A glutamine on a helix of the toxin YafO sits at the heart of the site explored here, where the CDR3 loop of a starting nanobody hydrogen-bonds to it. Around it lie hydrophobic side chains, several lysines and a loop bearing a proline and an aspartate. All structures here are computed rather than measured, so every effect on binding is a prediction.

The target sequence is: MIEIFKTELIRKQATPTELEQLEKDFARYKETGIPADCFGRDVLYNHVNSLPSVLSAELKHIHLLPSAHKSVNTTRQFNKTSDNHLVYCNGYYSNEAYLLIAILAPDAHAQSRKNNVMFKLAQIAENFRENN

The starting nanobody is: QVQLVESGGGSVQAGGSLRLSCAASGSIDDDYAMAWFRQAPGKGREGVAVISSNGHYADAVKGRFTISQDNAKNTLYLQMNSLKPEDTAMYYCAAAEPYQLGFNIFNPELYDYWGQGTQVTVSS

Predicted structure:
Amino acid sequence: MIEIFKTELIRKQATPTELEQLEKDFARYKETGIPADCFGRDVLYNHVNSLPSVLSAELKHIHLLPSAHKSVNTTRQFNKTSDNHLVYCNGYYSNEAYLLIAILAPDAHAQSRKNNVMFKLAQIAENFRENN
Amino acid sequence: QVQLVESGGGSVQAGGSLRLSCAASGSIDDDYAMAWFRQAPGKGREGVAVISSNGHYADAVKGRFTISQDNAKNTLYLQMNSLKPEDTAMYYCAAAEPYQLGFNIFNPELYDYWGQGTQVTVSS
Repeated sequence: MIEIFKTELIRKQATPTELEQLEKDFARYKETGIPADCFGRDVLYNHVNSLPSVLSAELKHIHLLPSAHKSVNTTRQFNKTSDNHLVYCNGYYSNEAYLLIAILAPDAHAQSRKNNVMFKLAQIAENFRENN
Repeated sequence: QVQLVESGGGSVQAGGSLRLSCAASGSIDDDYAMAWFRQAPGKGREGVAVISSNGHYADAVKGRFTISQDNAKNTLYLQMNSLKPEDTAMYYCAAAEPYQLGFNIFNPELYDYWGQGTQVTVSS
């Protein structure tokens, strides 16, 4: 059974209704493998310039797409990109535990290039993974 | 500690322009998102513009206001053009680490540092 945890940070970054819907869509996606319409590319942060802490934390992100998306549904999930990212991690001991860490917005790509930002997100992920 | 000090407020007729400045002292650099908020009498504090890598604006000011930053001088600016009486408010400079913002970029609770404010009054 998928278990979704949330940081105090992400609770401030969206309304309770937005966060509840995001959590619901995320749980369904991880249970079924079928992304919600708002979920685009879902990948690790594993660029050549990523901090060792980001790589070891296995920090991941999903590109969040506009809800009014009308383009043809033939585009692969990997090719659906945005500049608003849901940052998350999986548990280390449980593959059914997930932590929703933060929404990087606005300018998610610019934010993720800043080492101080990614270091802080990685620390949050490592603390979660040490216990889950 | 970081201190933020606004200046450049004043009175102007509708259609006029003002440029607000916010001087930062301490360790504010380009790793912070900088913002302008405003508060009119009897209303809550509302976001006006935020800059981190790019400028982001409230709908009410899009196309009229421009947020910019001079990191060499540790100074944030708000260029306000085509001013309207509805722009009358106390304007505040604020700073937050960008990763805190999310979808609620104009949520005042996300900003750790605030200036004292500078008054802008637009007469018809």

Numbering runs sequentially along each chain and follows no antibody convention, making that glutamine the target's Gln13. Every change is to the nanobody, and each step is compared with the parent sequence, the best design up to that point.

The first step is Asp31Leu/His56Ile/Leu101Gln. His56 in CDR2 rests against target Pro106 and hydrogen-bonds to Asp107, while Asp31 in CDR1 and Leu101 in CDR3 only graze YafO. The combination is predicted to be neutral, and the parent sequence stays. Ile56 keeps the proline contact, but positions 52, 54 and 56 all lose their hydrogen bonds to target Asp107. New packing elsewhere, including Tyr99 against target Leu121, may compensate.

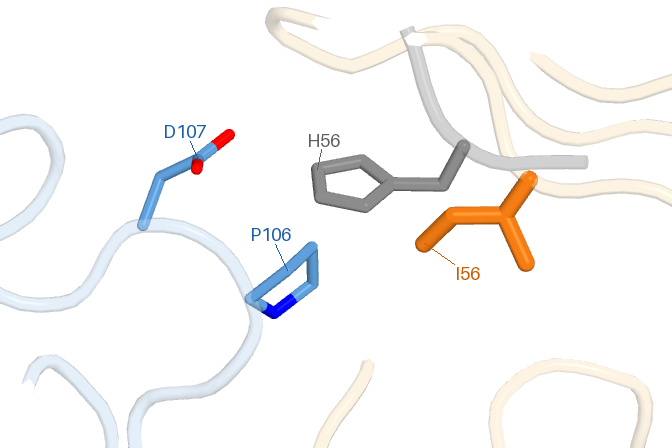
His56Ile is shown with target Pro106 and Asp107, with the old side chain in gray, the new one in orange and target residues in blue. Only one of the repeated predictions is pictured each time, with dashes for its possible hydrogen bonds; some don't hold up in repeat predictions, and the text doesn't count them.

Ser53Gly/Gly102Ile alters a CDR2 serine that brushes target Asp107 and Ala110, and a CDR3 glycine whose backbone pairs with that of target Ala105. It is computed to be strongly unfavorable and is dropped. No reliable binding pose emerges. Backbone pairing brings two chains very close, so a branched side chain at 102 may not fit, although the two changes are not separated here.

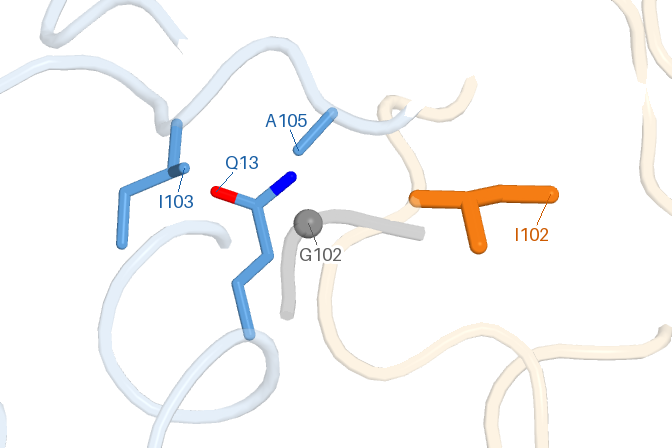
Gly102Ile is laid onto the earlier design's pose beside target Gln13, Ile103 and Ala105.

In His56Tyr/Phe103Leu, the histidine facing target Pro106 and Asp107 changes along with a CDR3 phenylalanine. Phe103 pairs its backbone with target Gln13 and lies against Leu64, Asn84, Ile103 and Ala105. The variant is expected to be a stronger binder and becomes the parent sequence. Tyr56 preserves the histidine's contacts, while Leu103 keeps the backbone bond and packs only against target Ile103. Nanobody Leu101 takes over from Ile105 against target Pro106. A smaller residue at 103 may let the loop settle more comfortably, but either change could be responsible.

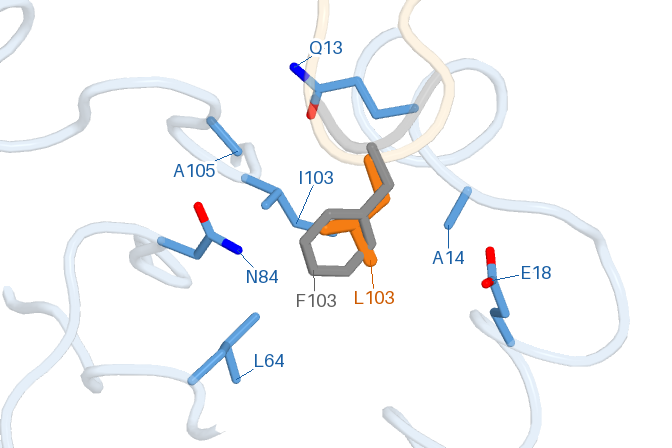
Phe103Leu is shown among target Gln13, Leu64, Asn84, Ile103 and Ala105.

Pro98Ala replaces a CDR3 proline that leans on target Gln111. This change is predicted to stabilize the complex and is carried forward. Ala98 makes only glancing contact with target Ala105 and Gln111, but its neighbor Tyr99 now reaches target Leu121. Proline restricts the backbone, so removing it may let the tyrosine seat better.

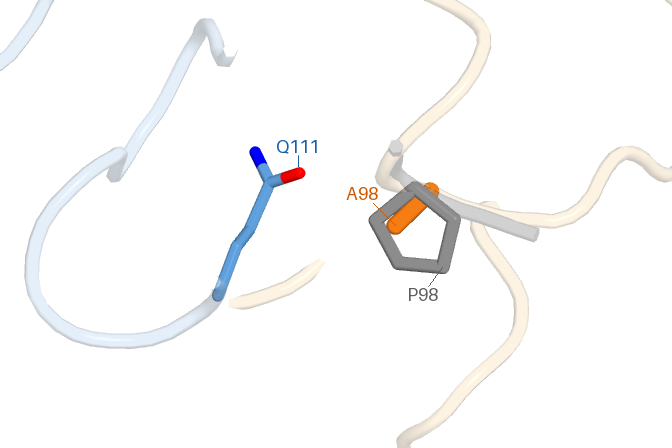
Pro98Ala is shown next to target Gln111.

Asn107Tyr changes a CDR3 asparagine that hydrogen-bonds to the backbone of target Lys12. It is predicted to be tolerated, with no gain, and is not kept. Tyr107 finds no lasting contact, and Gln100 loses its backbone bond to target Gln13. New CDR2 backbone bonds to target Asp107 may offset these losses.

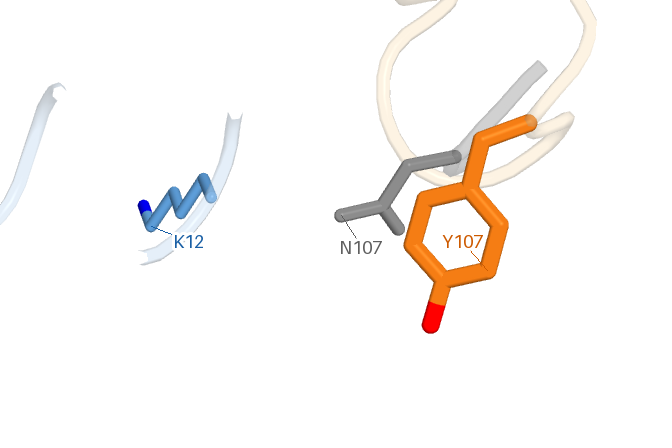
Asn107Tyr is shown next to target Lys12.

Tyr56His/Leu101Ala/Asn107Asp changes the same asparagine together with Tyr56 and Leu101, both of which touch target Pro106. The step is predicted to be highly deleterious, so the parent sequence stands. His56 retains the tyrosine's contacts, but Ala101 hardly reaches YafO and the new aspartate has no steady partner. Gln100 also lets go of target Leu9 and Gln13. A loosened CDR3 is a plausible cause, though no single change can be blamed.

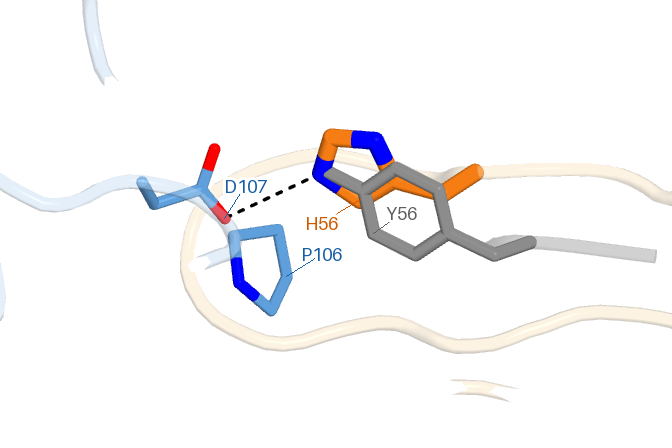
Tyr56His is shown with target Pro106 and Asp107.

The next step is Tyr56Asn/Tyr99Val/Gly102His. Tyr56 contacts target Pro106 and Asp107, and Gly102 pairs with target Ala105. Tyr99 nestles among target Leu9, Val117, Lys120 and Leu121, with backbone bonds to Gln13 and Gln111. The variant is expected to be a far weaker binder and is discarded. It cannot be placed on YafO with confidence. Lost bulk at 99 and crowding at 102 could both contribute.

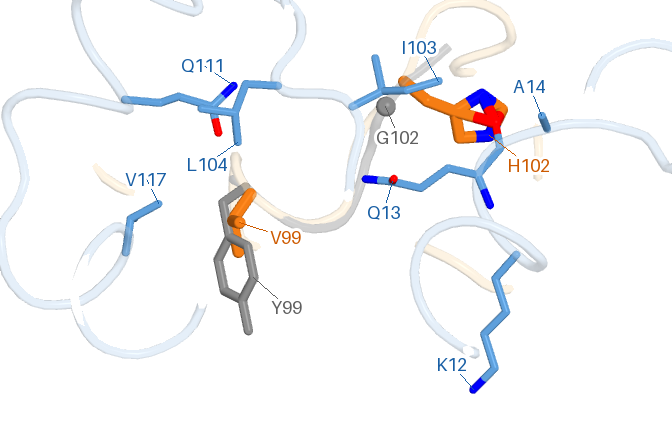
Tyr99Val and Gly102His are shown with target residues including Gln13, Ile103, Leu104, Gln111 and Val117.

Tyr56Phe/Tyr99Val changes the tyrosine beside the target's Pro106 loop and the one in its hydrophobic patch, leaving Gly102 alone. The pair is computed to be unfavorable and is not adopted. Phe56, lacking a hydroxyl, loses the bond to target Asp107. Val99 keeps a backbone bond to target Gln13 but packs only against Val117, and nanobody Gln100 loses its contacts. Valine is probably too short to span the patch, although the change at 56 may share the cost.

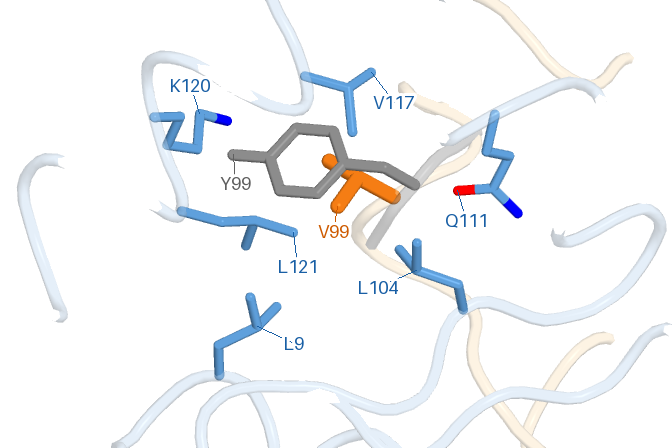
Tyr99Val is shown among target Leu9, Leu104, Gln111, Val117, Lys120 and Leu121.

Asn54Pro/Gly102Asn replaces a CDR2 asparagine bonded to target Asp107 and the glycine paired with target Ala105. It is predicted to be severely damaging, and the parent sequence is retained. No dependable pose is found. Proline could distort CDR2, but a replacement for Gly102 is the common feature of every variant that has lost its pose so far.

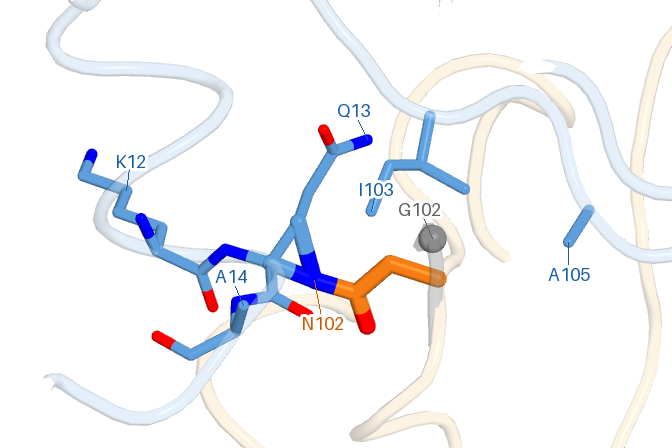
Gly102Asn is shown with target Lys12, Gln13, Ala14, Ile103 and Ala105.

Glu109Asp shortens a CDR3 side chain that lightly touches target Lys12. The effect is predicted to be neutral, and the change is not kept. Aspartate makes the same marginal contact with the same charge, suggesting that this difference in length matters little at the rim of the interface.

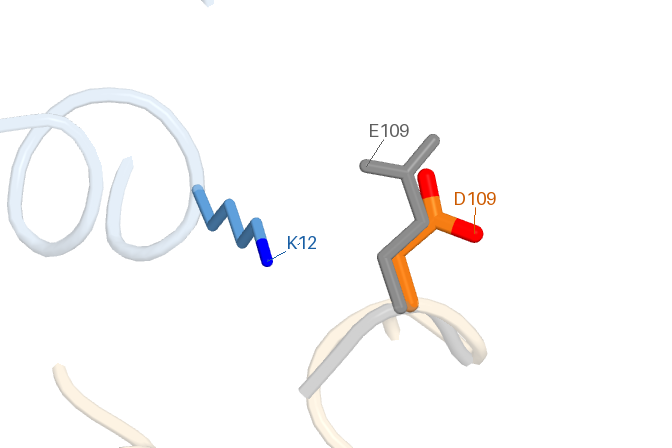
Glu109Asp is shown beside target Lys12.

Tyr56His/Gln100Ile revisits the tyrosine facing target Pro106 and Asp107 and alters Gln100, which lies against target Leu9 and makes a backbone bond to Gln13. Together the changes are predicted to be tolerated, leaving the parent sequence in place. Both new residues preserve those contacts. Position 100 may accept different side chains because its hydrogen bond uses the backbone. The result also suggests that the large loss with Tyr56His/Leu101Ala/Asn107Asp owes more to its CDR3 changes than to the histidine.

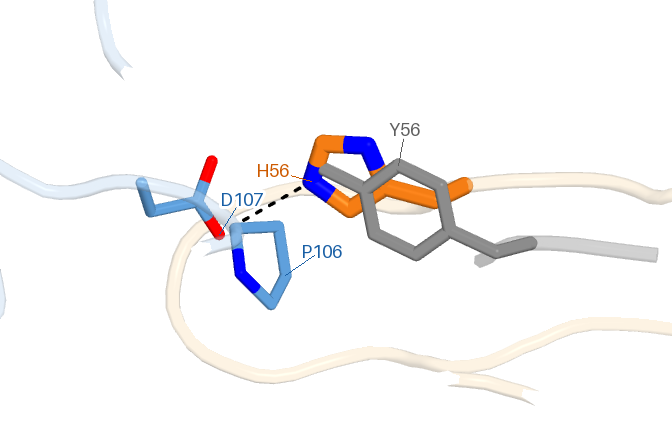
Tyr56His is shown against target Pro106 and Asp107.

Asp30Gly/Gly102Asp changes two residues that make backbone hydrogen bonds, Asp30 in CDR1 to target Lys114 and Gly102 to target Ala105. This step is predicted to destabilize the complex greatly and is set aside. Again there is no trustworthy pose. Hydrophobic, aromatic, polar and acidic replacements at 102 have now all fared alike, which points to a need for glycine's small size or backbone freedom, even though each comes with other changes.

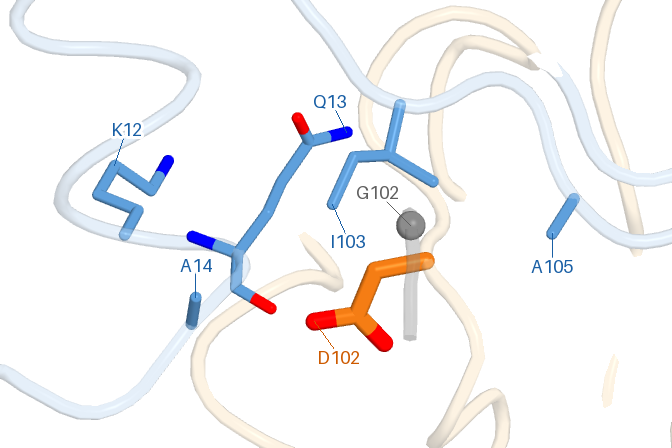
Gly102Asp is shown with target Lys12, Gln13, Ala14, Ile103 and Ala105.

Ala96Leu enlarges a residue at the base of CDR3 that has no steady contact with YafO. It is predicted to be beneficial and joins the parent sequence. Leu96 makes no steady contact either, yet the interface shifts. Tyr99 gains target Leu104, Asp31 meets target Lys114 and Ser53 bonds to target Asp107, while Asp30, Asn54 and Tyr56 lose hydrogen bonds. The contacts do not clearly explain the gain, but leucine may support the loop from within the nanobody.

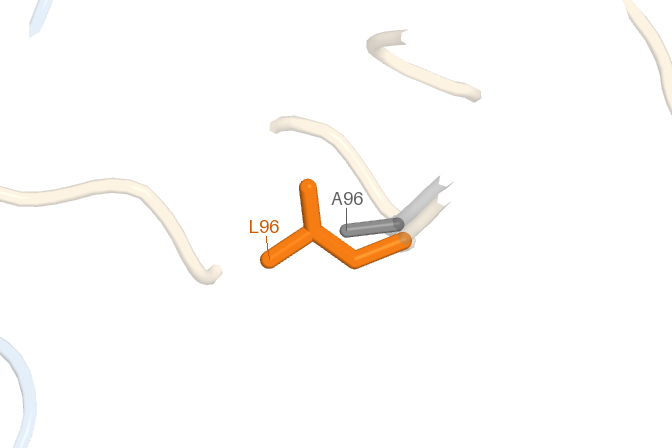
Ala96Leu is shown with no target residue close enough to be drawn.

Asn54Ser/Tyr99Trp/Gln100Lys comes next. In the current parent sequence, Asn54 has no stable partner, Tyr99 lies against target Leu104, Gln111, Val117 and Lys120, and Gln100 engages target Leu9 and Gln13. The combination is predicted to be advantageous, and all three changes are carried forward. Trp99 keeps the tyrosine's contacts and adds target Leu9 and Leu121. Lys100 does what the glutamine did, and Ser54 remains unengaged. Fuller coverage of the hydrophobic patch by the larger ring is the likeliest reason, though that change is not tested alone.

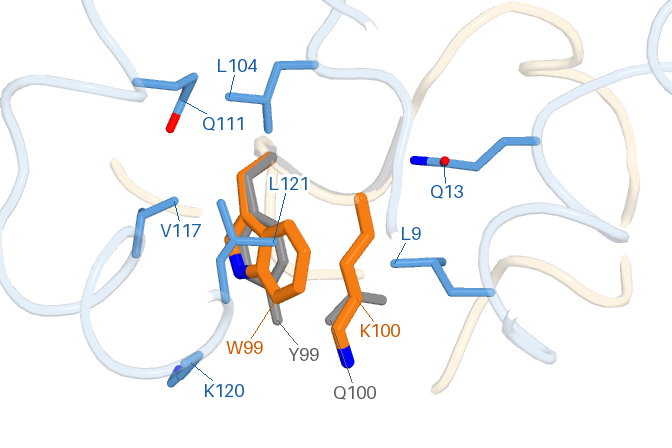
Tyr99Trp and Gln100Lys are shown with target Leu9, Gln13, Leu104, Gln111, Val117, Lys120 and Leu121.

In Ser53His/Leu103Phe/Leu110Asp, the original serine bonds to target Asp107, Leu103 contacts target Gln13 and Ile103, and Leu110 in CDR3 rests on target Lys12 and Gln13. The result is computed to be strongly unfavorable, and the parent sequence holds. His53 still engages the aspartate and Phe103 recovers its broad starting contacts, but Asp110 only skims target Lys12 and Trp99 loses target Leu104 and Gln111. Replacing nonpolar packing with a charge at 110 may be costly, or the bulkier Phe103 may displace the loop. Extra contacts at one position evidently do not guarantee a better prediction.

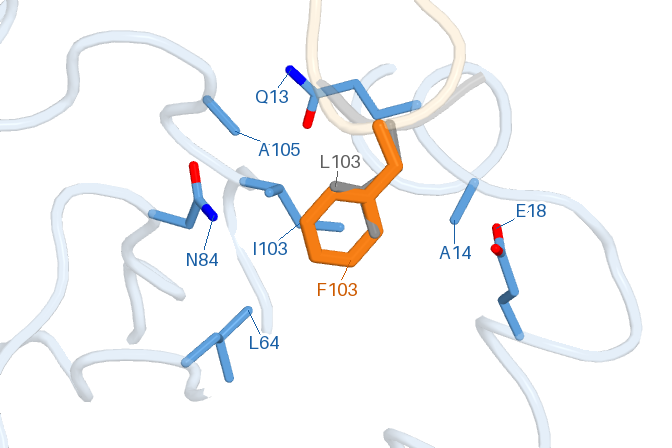
Leu103Phe is shown among target Gln13, Leu64, Asn84, Ile103 and Ala105.

Ser53Ala/Trp99Lys/Leu110Ile changes the serine bonded to target Asp107, the tryptophan on the hydrophobic patch and the leucine against target Lys12 and Gln13. This variant is expected to be a much weaker binder and is rejected. Its pose is too uncertain for contacts to be read. A flexible, charged lysine is probably a poor substitute for a broad ring, especially beside target Lys120, but the other changes may contribute.

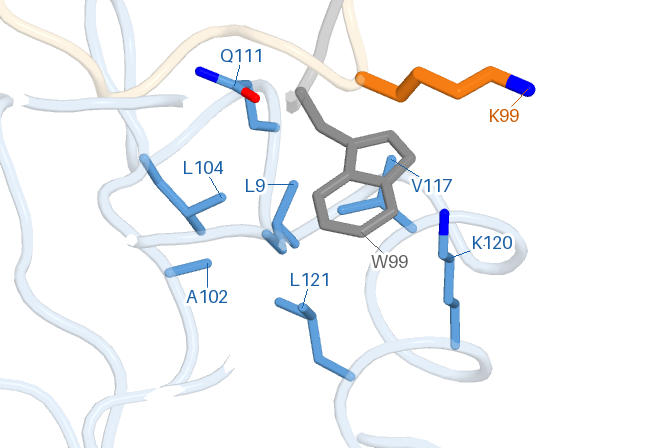
Trp99Lys is shown with target residues including Leu9, Leu104, Val117, Lys120 and Leu121.

Ser53Gly, on its own, removes the side chain that hydrogen-bonds to target Asp107. It is predicted to be neutral, so serine stays. Gly53 has no steady contact, implying that the bond adds little. This also points to Gly102Ile as the main problem in Ser53Gly/Gly102Ile, although the parent sequence differs between those steps.

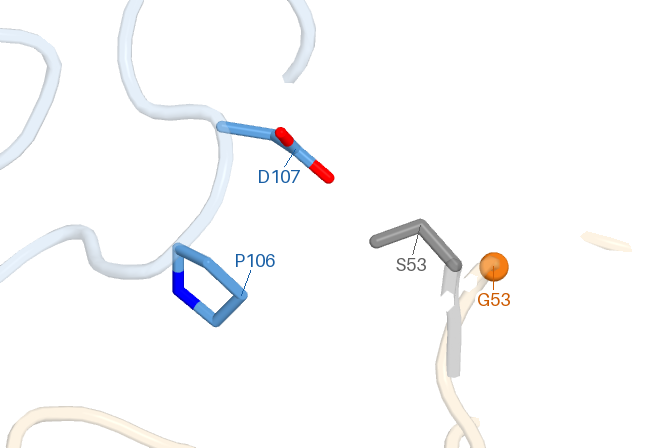
Ser53Gly is shown near target Pro106 and Asp107.

The best design overall carries Asn54Ser/His56Tyr/Ala96Leu/Pro98Ala/Tyr99Trp/Gln100Lys/Phe103Leu. It is expected to be a far stronger binder than the starting nanobody, and its interface is modeled with confidence.

Its sequence is: QVQLVESGGGSVQAGGSLRLSCAASGSIDDDYAMAWFRQAPGKGREGVAVISSSGYYADAVKGRFTISQDNAKNTLYLQMNSLKPEDTAMYYCAALEAWKLGLNIFNPELYDYWGQGTQVTVSS

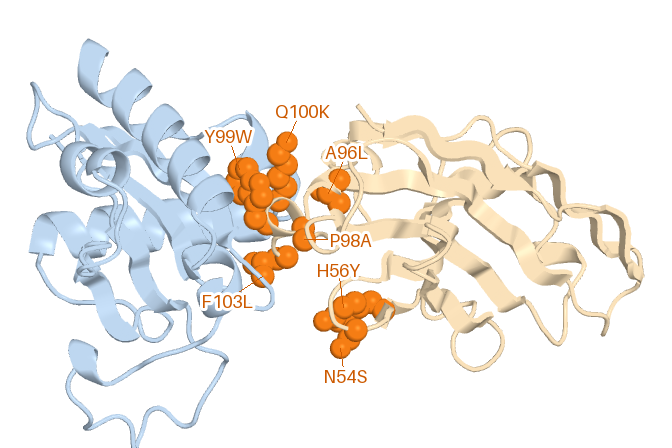
The whole final complex is shown with the target in pale blue, the nanobody in pale orange and the side chains that differ from the start as orange spheres.

Against YafO, the predictions favor an interface carried by CDR3. Its backbone pairs with target Ala105 through Gly102, and with target Gln13 through Leu103 and Asn104. A large aromatic residue at 99, tryptophan in the best design, covers the patch around target Leu9, Leu104, Val117 and Leu121. Leucines at 101, 103 and 110 supply nonpolar packing, while leucine at 96 and alanine at 98 are each favored, probably through loop shape. Asp31 and Glu97 form salt bridges with target Lys114 and Lys120, though their value is not tested separately.

There appears to be more freedom at nanobody positions 100, 107 and 109, and in CDR2, whose hydrogen bonds to target Asp107 come and go. The predictions argue most consistently against any side chain at 102 and against a small or charged residue at 99. They also counsel caution with combinations that trim Leu101 or put a charge at 110.